The target is a DUF134 domain-containing protein from Archaea.

Target, numbered sequentially: MRIVENLPGSFLFGPLNVPPGRLEFLELGLGQVEALRLCDIEGLTQEEAAERLGISRRTLWTDLKEARSRVARALTEGLGIRIVSNGLEYKKE

Starting nanobody, numbered the same way: EVQLVESGGGLVQAGESLRLSCAASGSIGRFLFAGWYRQPPGKQREGVAAIILDRTINYAESVKGRFAISKANAKNTVYLQMNSLRPEDTAVYYCKVIQGRGEYWGQGTQVTVSS

Computed backbone of the complex, before any changes:
């Protein structure tokens, strides 16, 4: 499926001194962003955050680990971060 | 397993309003994404409006100022208020939600706007 009109819903973060067309982006999913917020900002345990999100604790742990790693990489390597909303994308049928 | 049922579609005259509803059942956590898409006749499905992380509301440019998305958390229901409808808004409208790692779509509801 090809997207004819994109729904605005992605957030882009990155160094302000680099034009967006020159940035390489790492992706974060919505679940990963929310895992960071629940655990690292609101201080929930992983079990509490997993229950809130309707996922297993194991899935929460994986999402959190990947999210933390990607944020750290983006900051230390000067990369952008794209938060993806799972909008309509090109898909083969 | 989230199941979505859209309702509220129908035939209306240009300039009139409709409100679409999307009732979710089987939800066991909060929605990370709740949104509406539409597929006009003979065209590809396109995004209309979304609530993201319960914080950000986005609209397609063609509907800004006319459509409003909202959500009633106690009812697990997502709404799309469509005002000042135009013939080009004619489409099958689909609800989409994301919960956990799952992406769920409704079956669609037809909206037809005549001159």
């Amino acid at each position: 499926m090809r997207i004819v009109e994109n729904l605005p819903g992605s957030f882009l973060f990155g160094p302000l001194n680099v034009p967006p067309g020159r940035l390489e982006f790492l992706e974060l999913g919505l679940g990963q962003v929310e895992a960071l917020r629940l655990c690292d900002i609101e201080g929930l345990t992983q079990e509490e955050a997993a229950e809130r999100l309707g996922i297993s604790r194991r899935t929460l742990w994986t999402d959190l680990k990947e999210a933390r790693s990607r944020v750290a990489r983006a900051l230390t390597e000067g990369l952008g971060i794209r938060i993806v909303s799972n909008g309509l994308e090109y898909k083969k049928e | 397993e989230v199941q979505l049922v859209e309702s509220g579609g129908g035939l209306v005259q240009a300039g009139e309003s409709l409100r679409l509803s999307c009732a979710a059942s089987g939800s066991i956590g909060r929605f990370l994404f709740a949104g509406w898409y539409r597929q006009p006749p003979g065209k590809q499905r396109e995004g209309v409006a979304a609530i993201i992380l319960d914080r950000t509301i986005n609209y397609a440019e063609s509907v800004k100022g006319r459509f409003a998305i909202s959500k009633a958390n106690a009812k697990n229901t997502v709404y799309l208020q469509m005002n000042s409808l135009r013939p080009e808004d004619t489409a099958v409208y689909y609800c989409k939600v994301i919960q956990g790692r799952g992406e769920y779509w409704g079956q669609g509801t037809q909206v037809t706007v005549s001159s």

Every structure and every binding outcome described here is computed, and none has been measured.

### Trial 1: T56W/G100R

Q: What happens when the starting design takes T56W in CDR2 together with G100R in CDR3?

A: The pair is computed to be favorable, and it becomes the parent. W56 still rests against the target's F11, as T56 did. At 100, glycine only grazes the target's L53 and I55, while R100 lies against I55 and forms a salt bridge with D63. The whole pose shifts too: the backbone of G47 gains an H-bond to the target's N6, while I28 loses G54 and F33 loses L30. The new charge pairing probably helps, but the two mutations are not separated here.

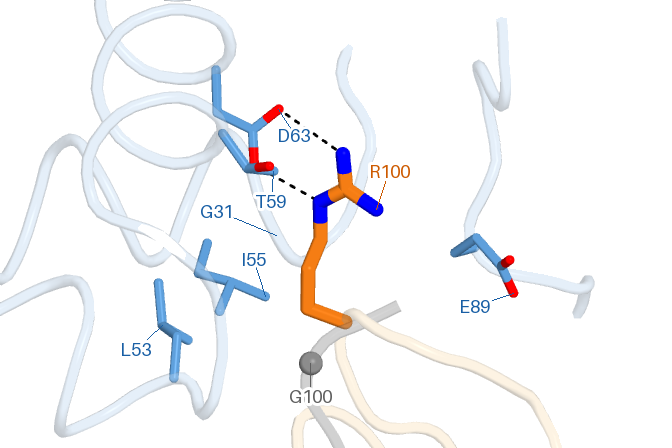
G100R in close-up, with the old side chain gray, the new one orange, and target residues including I55 and D63 blue. Only one of the repeated predictions is pictured each time, with dashes for its possible hydrogen bonds; some don't hold up in repeat predictions, and the text doesn't count them.

### Trial 2: F33I

Q: Can the aromatic F33 in CDR1 be exchanged for the smaller, aliphatic isoleucine?

A: F33I ranks lower, so the parent stays. F33 sits only at the edge of the target's L30 and S85, and I33 actually makes firmer contact with L30. The pose shifts, however, and contacts elsewhere go: the G47 backbone H-bond to N6, and I52 against S85. Those losses may outweigh the local gain.

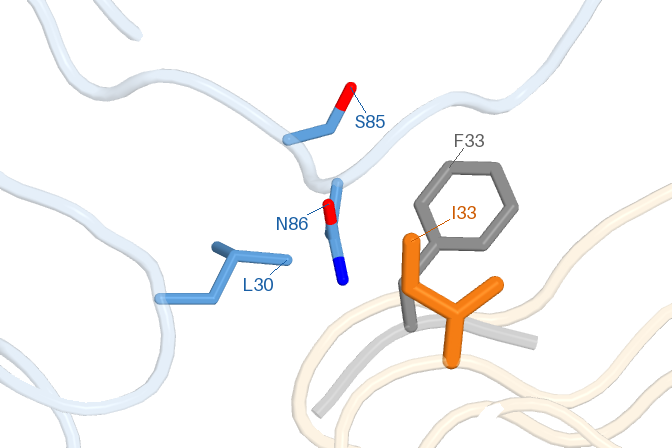
F33I in close-up, with the target's L30, S85 and N86.

### Trial 3: R30H/L53G/I98R

Q: How does the parent respond to three mutations at once, one in each CDR?

A: This is a large predicted loss, and the parent is kept. In the parent, R30 pairs with the target's E34 in a salt bridge, though it also lies near the like-charged R37 and R52, and its backbone H-bonds with that of R52. L53 rests against L30 and V33, and I98 against N86. For the triple mutant the model finds no dependable placement, so there are no new contacts to compare. Glycine at 53 removes a hydrophobic side chain, which may contribute, but the three effects cannot be told apart.

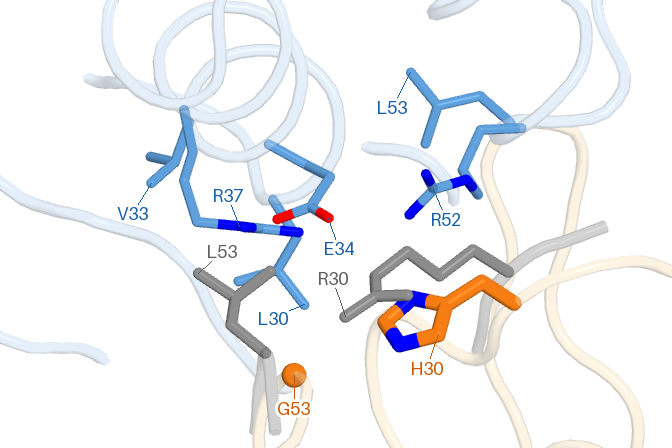
R30H and L53G laid onto the parent's pose, near the target's L30, V33, E34 and R52.

### Trial 4: G29Y

Q: What does a large aromatic side chain do at position 29 in CDR1, where the parent has glycine?

A: By the model, G29Y is more likely to bind, and it is carried forward. G29 comes only lightly near the target's R52, L53 and G54; Y29 makes solid contact with all three. Elsewhere, Q44 gains V4 and I98 loses N86. The likely reason is simple: tyrosine supplies a surface that glycine lacks.

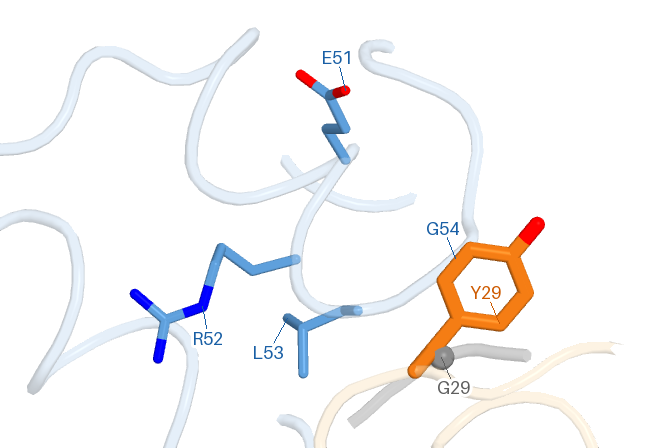
G29Y in close-up, with the target's R52, L53 and G54.

### Trial 5: R101L

Q: Does R101 in CDR3 need its charge, or will leucine do?

A: The swap is computed to be unfavorable, and the parent stands. R101 lies against the target's G54, and L101 moves to I55 instead. One contact replaces another, so the contacts alone don't explain the drop. Loss of the positive charge is a possible factor, although R101 makes no salt bridge in this parent.

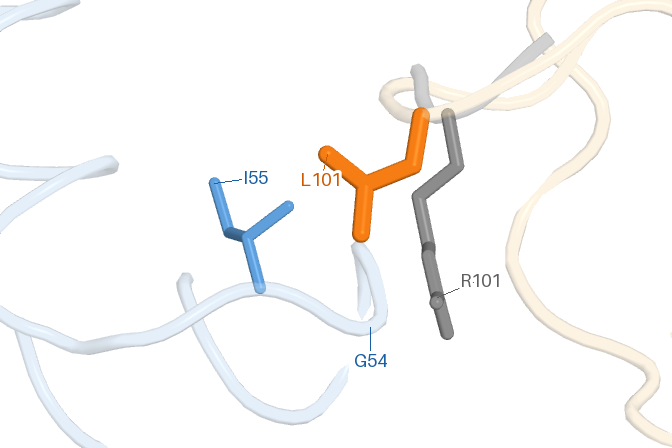
R101L in close-up, with the target's G54 and I55.

### Trial 6: Y29M/F33P

Q: What if two CDR1 aromatics are replaced together, Y29 by methionine and F33 by proline?

A: The double mutant ranks far lower and is dropped. In the parent, Y29 covers the target's R52, L53 and G54, while F33 lightly meets L30 and S85. The model gives the mutant no reliable pose, so its contacts can't be read. Losing both aromatic rings may matter, but neither mutation can be blamed on its own.

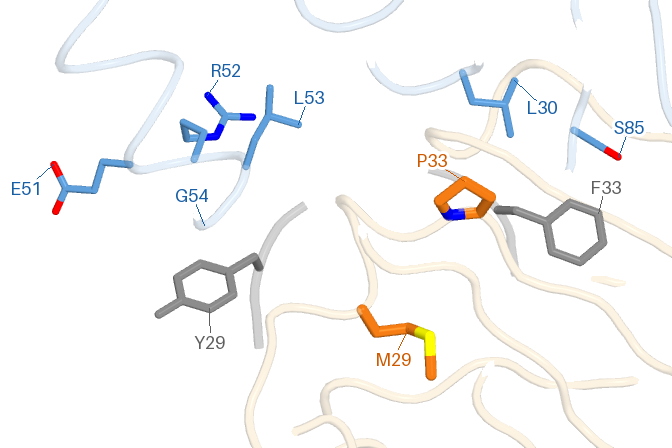
Y29M and F33P laid onto the parent's pose, near the target's L30, R52, L53, G54 and S85.

### Trial 7: L32Q

Q: Is a polar side chain tolerated at position 32 in CDR1?

A: L32Q is much less likely to bind, by the model, and the parent remains. L32 nestles against the target's L30, G31 and E34. With Q32, the predicted complex no longer settles into a trustworthy arrangement. Glutamine is about as large as leucine but polar, so lost hydrophobic contact with L30 is a reasonable suspect.

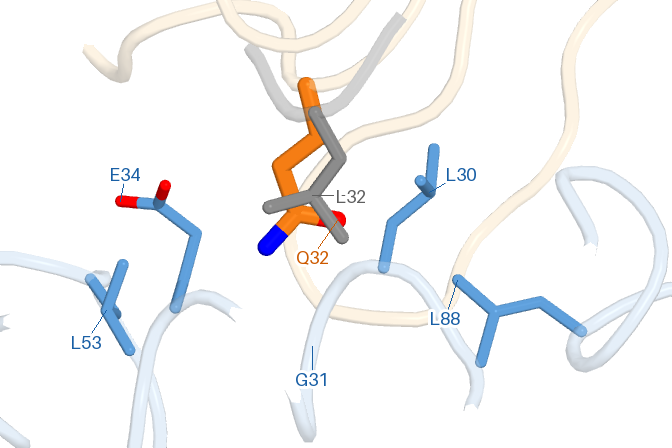
L32Q in close-up, with the target's L30, G31 and E34.

### Trial 8: N58I

Q: What changes when N58 in CDR2 becomes isoleucine?

A: There is a predicted gain, and N58I joins the parent. N58 only skims the target's L7, P8 and F11, whereas I58 sits firmly against L7 and F11. Other binder residues gain as well: Y37 meets I3, E46 meets V4, and W56 reaches F13. A hydrophobic side chain probably suits these hydrophobic neighbors better than a polar amide.

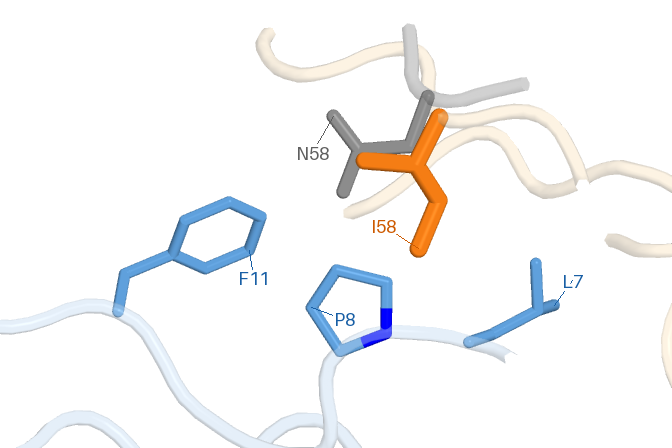
N58I in close-up, with the target's L7, P8 and F11.

### Trial 9: I28T/R30I/A50L

Q: How does the parent fare with I28T and R30I in CDR1 plus A50L in CDR2?

A: The trio ranks higher and becomes the parent. Position 28 has no lasting target contact before or after. R30 gives up its salt bridge with the target's E34, and its place near R37; I30 instead touches E34, L38, R52 and L53, keeping the backbone H-bond with R52. R55 now forms the salt bridge with E34. L50 reaches L7, which A50 did not, while Y29 loses R52. Added hydrophobic contact may explain the gain, but credit can't be divided among the three.

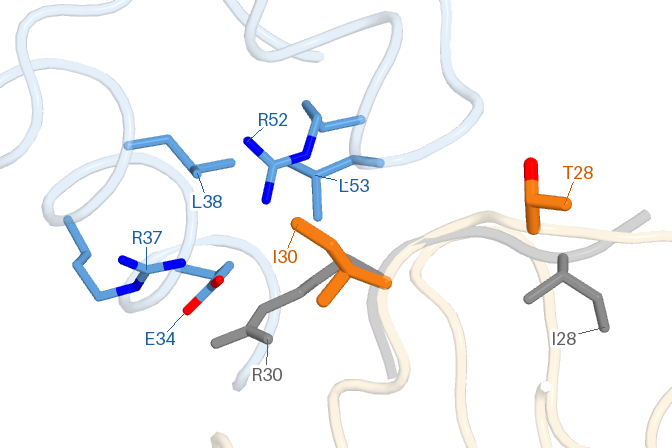
R30I and I28T in close-up, with the target's E34, L38, R52 and L53.

### Trial 10: F33R/I98V/G102R

Q: What do two new arginines, F33R in CDR1 and G102R in CDR3, do alongside the slight trimming of I98V?

A: Together they bring a large predicted loss, and the parent is retained. R33 does find partners, with a side-chain H-bond to the backbone of the target's S85 and contact with N86. But V98 loses I98's hold on G87 and L88, and R102 gains nothing lasting. Further losses are K96's H-bond to the backbone of N86 and R100's salt bridge with D63. The added positive charge may disturb the arrangement, though the cause isn't isolated.

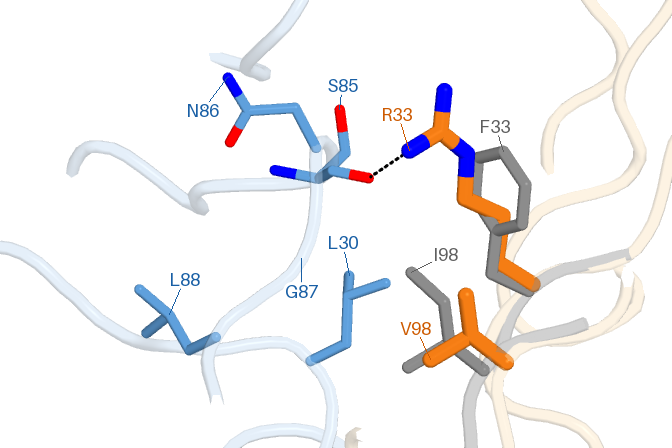
F33R and I98V in close-up, with the target's S85, N86, G87 and L88.

### Trial 11: I30W

Q: Would a much larger aromatic serve better than I30 in CDR1?

A: I30W is computed to be unfavorable, so I30 stays. W30 adds an H-bond to the target's E34 and keeps contact with E34, R52 and L53, as well as the backbone H-bond with R52. It loses L38, and I58 lets go of L7. Tryptophan's bulk may fit less well here, despite the extra H-bond.

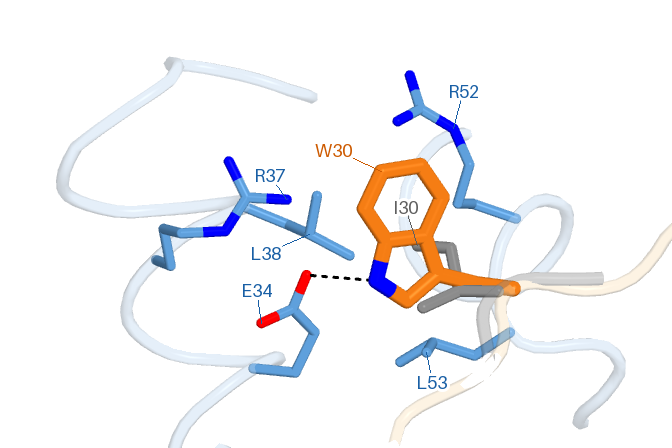
I30W in close-up, with the target's E34, L38, R52 and L53.

### Trial 12: L53F

Q: Can L53 in CDR2 grow into phenylalanine?

A: By the model, this mutation is far less likely to bind, and the parent is unchanged. F53 touches the same target residues as L53 did, L30 and V33. The damage shows elsewhere: R55 loses its salt bridge with E34, I58 loses L7, and E103 loses its H-bond to the backbone of L88. The larger ring may push neighboring contacts out of place.

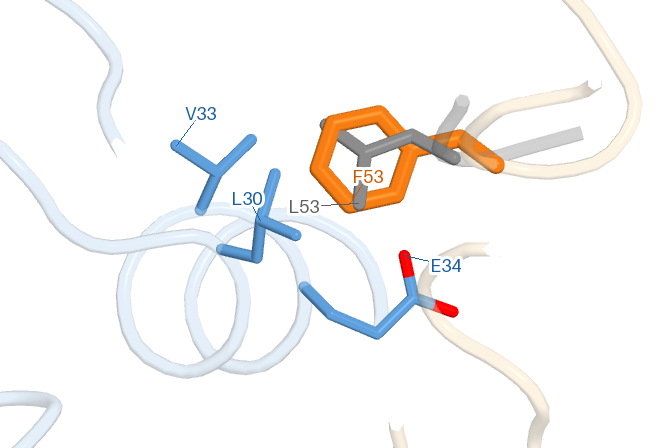
L53F in close-up, with the target's L30, V33 and E34.

### Trial 13: L32T

Q: What does threonine, smaller and more polar than leucine, do at position 32?

A: L32T ranks far lower, and L32 is kept. T32 still meets the target's L30 and E34 but loses G31. I52 picks up L30, yet I58 loses L7, and the H-bonds from K96 and E103 to the backbones of N86 and L88 disappear. Less hydrophobic surface at 32 is a likely contributor.

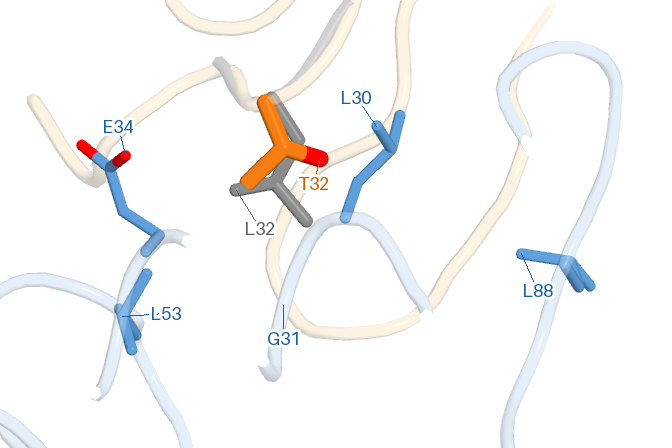
L32T in close-up, with the target's L30, G31 and E34.

### Trial 14: F33T

Q: F33 makes only light contact, so does threonine do as well there?

A: It gives a predicted loss, and the parent holds. T33 stays at the edge of the target's L30 and S85, just as F33 did. I52 gains L30 and L53 gains E34, but K96 and E103 lose their H-bonds to the target backbone. The local contacts don't show why 33 matters; the missing aromatic ring is only a possible reason.

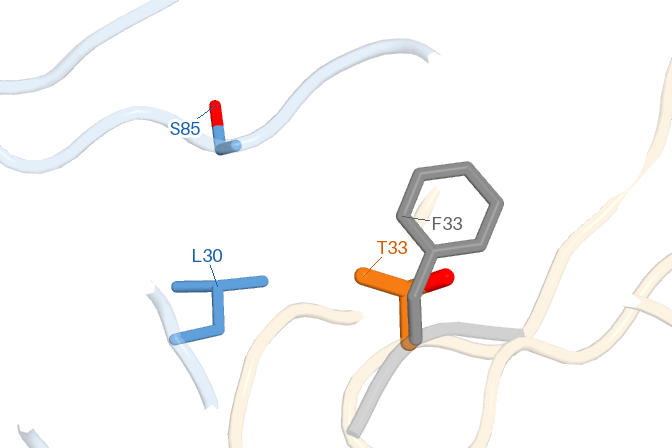
F33T in close-up, with the target's L30 and S85.

### Trial 15: L50M/I52Y/R101Y

Q: What follows from L50M and I52Y in CDR2 combined with R101Y in CDR3?

A: The combination is computed to be strongly unfavorable, and the parent is kept. Locally little looks amiss: M50 still touches the target's L7, Y52 adds L30 to F11 and S85, and Y101 trades G54 for I55 and an H-bond to T59. Yet K96 and E103 lose their backbone H-bonds, and I98 loses L88. The new side chains may displace CDR3, but which one is responsible remains open.

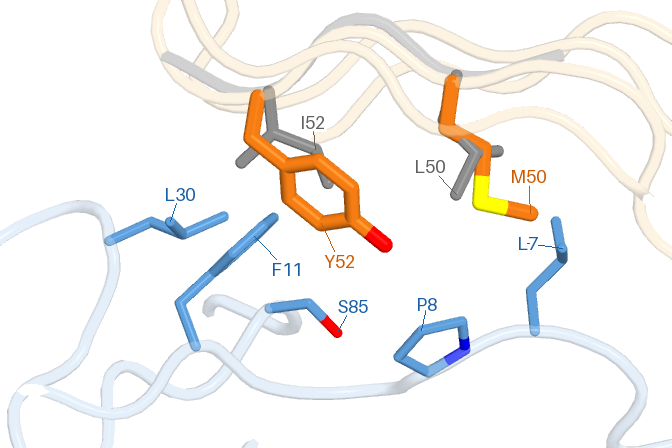
I52Y and L50M in close-up, with the target's L7, F11, L30 and S85.

### Trial 16: Y29D/L32I/I52L

Q: How does the parent take an acidic residue at 29 along with two modest hydrophobic swaps, L32I and I52L?

A: It ranks far lower with them, and they are discarded. The parent's Y29 covers the target's L53 and G54, L32 meets L30, G31 and E34, and I52 touches F11 and S85. No dependable pose emerges for the mutant. Replacing an aromatic ring with a small charged group is the most drastic change and may weigh most, but the trial can't prove it.

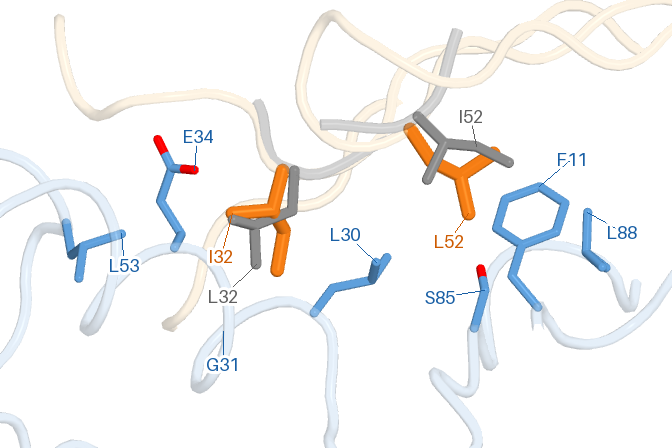
L32I and I52L in close-up, with the target's F11, L30, G31, E34 and S85.

### Trial 17: R100G

Q: What happens if R100 in CDR3 goes back to glycine?

A: The reversal is a large predicted loss, and R100 stays. R100 lies against the target's I55 and pairs with D63. G100 has only a backbone H-bond with L53, while R101 loses G54 and E103 loses its H-bond to the backbone of L88. Losing the positive charge that pairs with D63 is the likeliest reason.

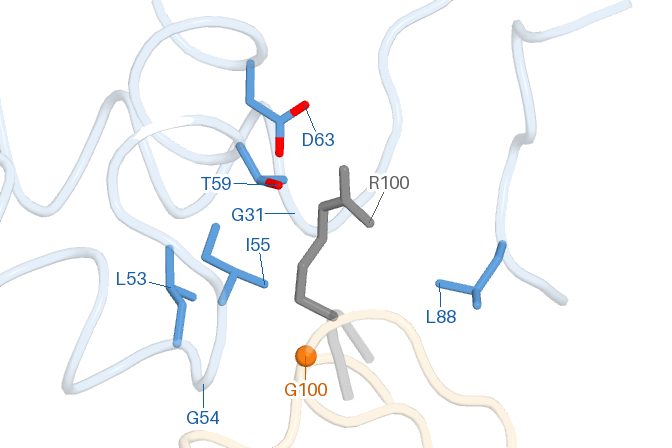
R100G in close-up, with the target's L53, I55 and D63.

### What this target wants from a binder

The best design is the parent from trial 9, with I28T, G29Y, R30I, A50L, T56W, N58I and G100R. It is computed to be far more favorable than the start.

Final design: EVQLVESGGGLVQAGESLRLSCAASGSTYIFLFAGWYRQPPGKQREGVALIILDRWIIYAESVKGRFAISKANAKNTVYLQMNSLRPEDTAVYYCKVIQRRGEYWGQGTQVTVSS

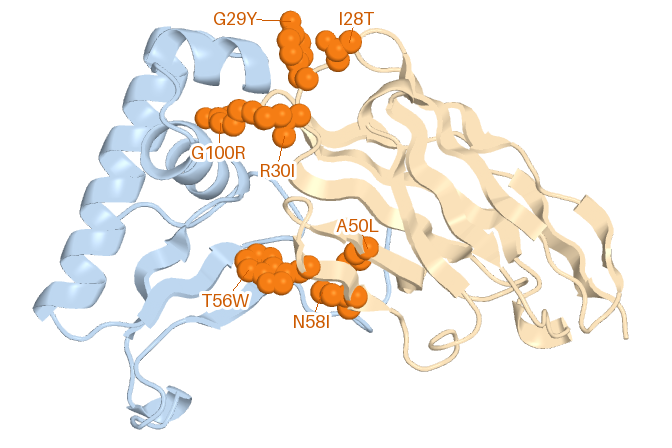
The whole final complex, with the target pale blue, the binder pale orange, and the side chains changed from the start as orange spheres.

The predictions favor a hydrophobic center in the binder. L32 and L53 face the target's L30 and its neighbors, and both seem demanding: polar replacements at 32 and a larger ring at 53 each rank far lower. I30 extends this surface; tryptophan there ranks lower, while the step from arginine to isoleucine was tested only in company.

At the edges, the model favors an aromatic at 29, against the target's L53 and G54, and a hydrophobic side chain at 58, near L7 and F11. W56 and L50 lie in the same region, but each arrived with other mutations, so their own value is uncertain. Phenylalanine is preferred at 33, for reasons its light contacts don't reveal.

Charge pays where it has a partner. R100 pairs with D63, and removing it is predicted to cost a great deal. R55 pairs with E34. Arginine is also favored over leucine at 101, though less clearly explained. The H-bonds from K96 and E103 to the target's backbone vanish in several lower-ranked variants, so they seem worth preserving, although neither residue was itself mutated.

The predictions advise against polar side chains at 32, extra bulk at 30 or 53, and the loss of R100. They also suggest looking beyond the mutated site, since several variants keep their local contacts and still rank lower.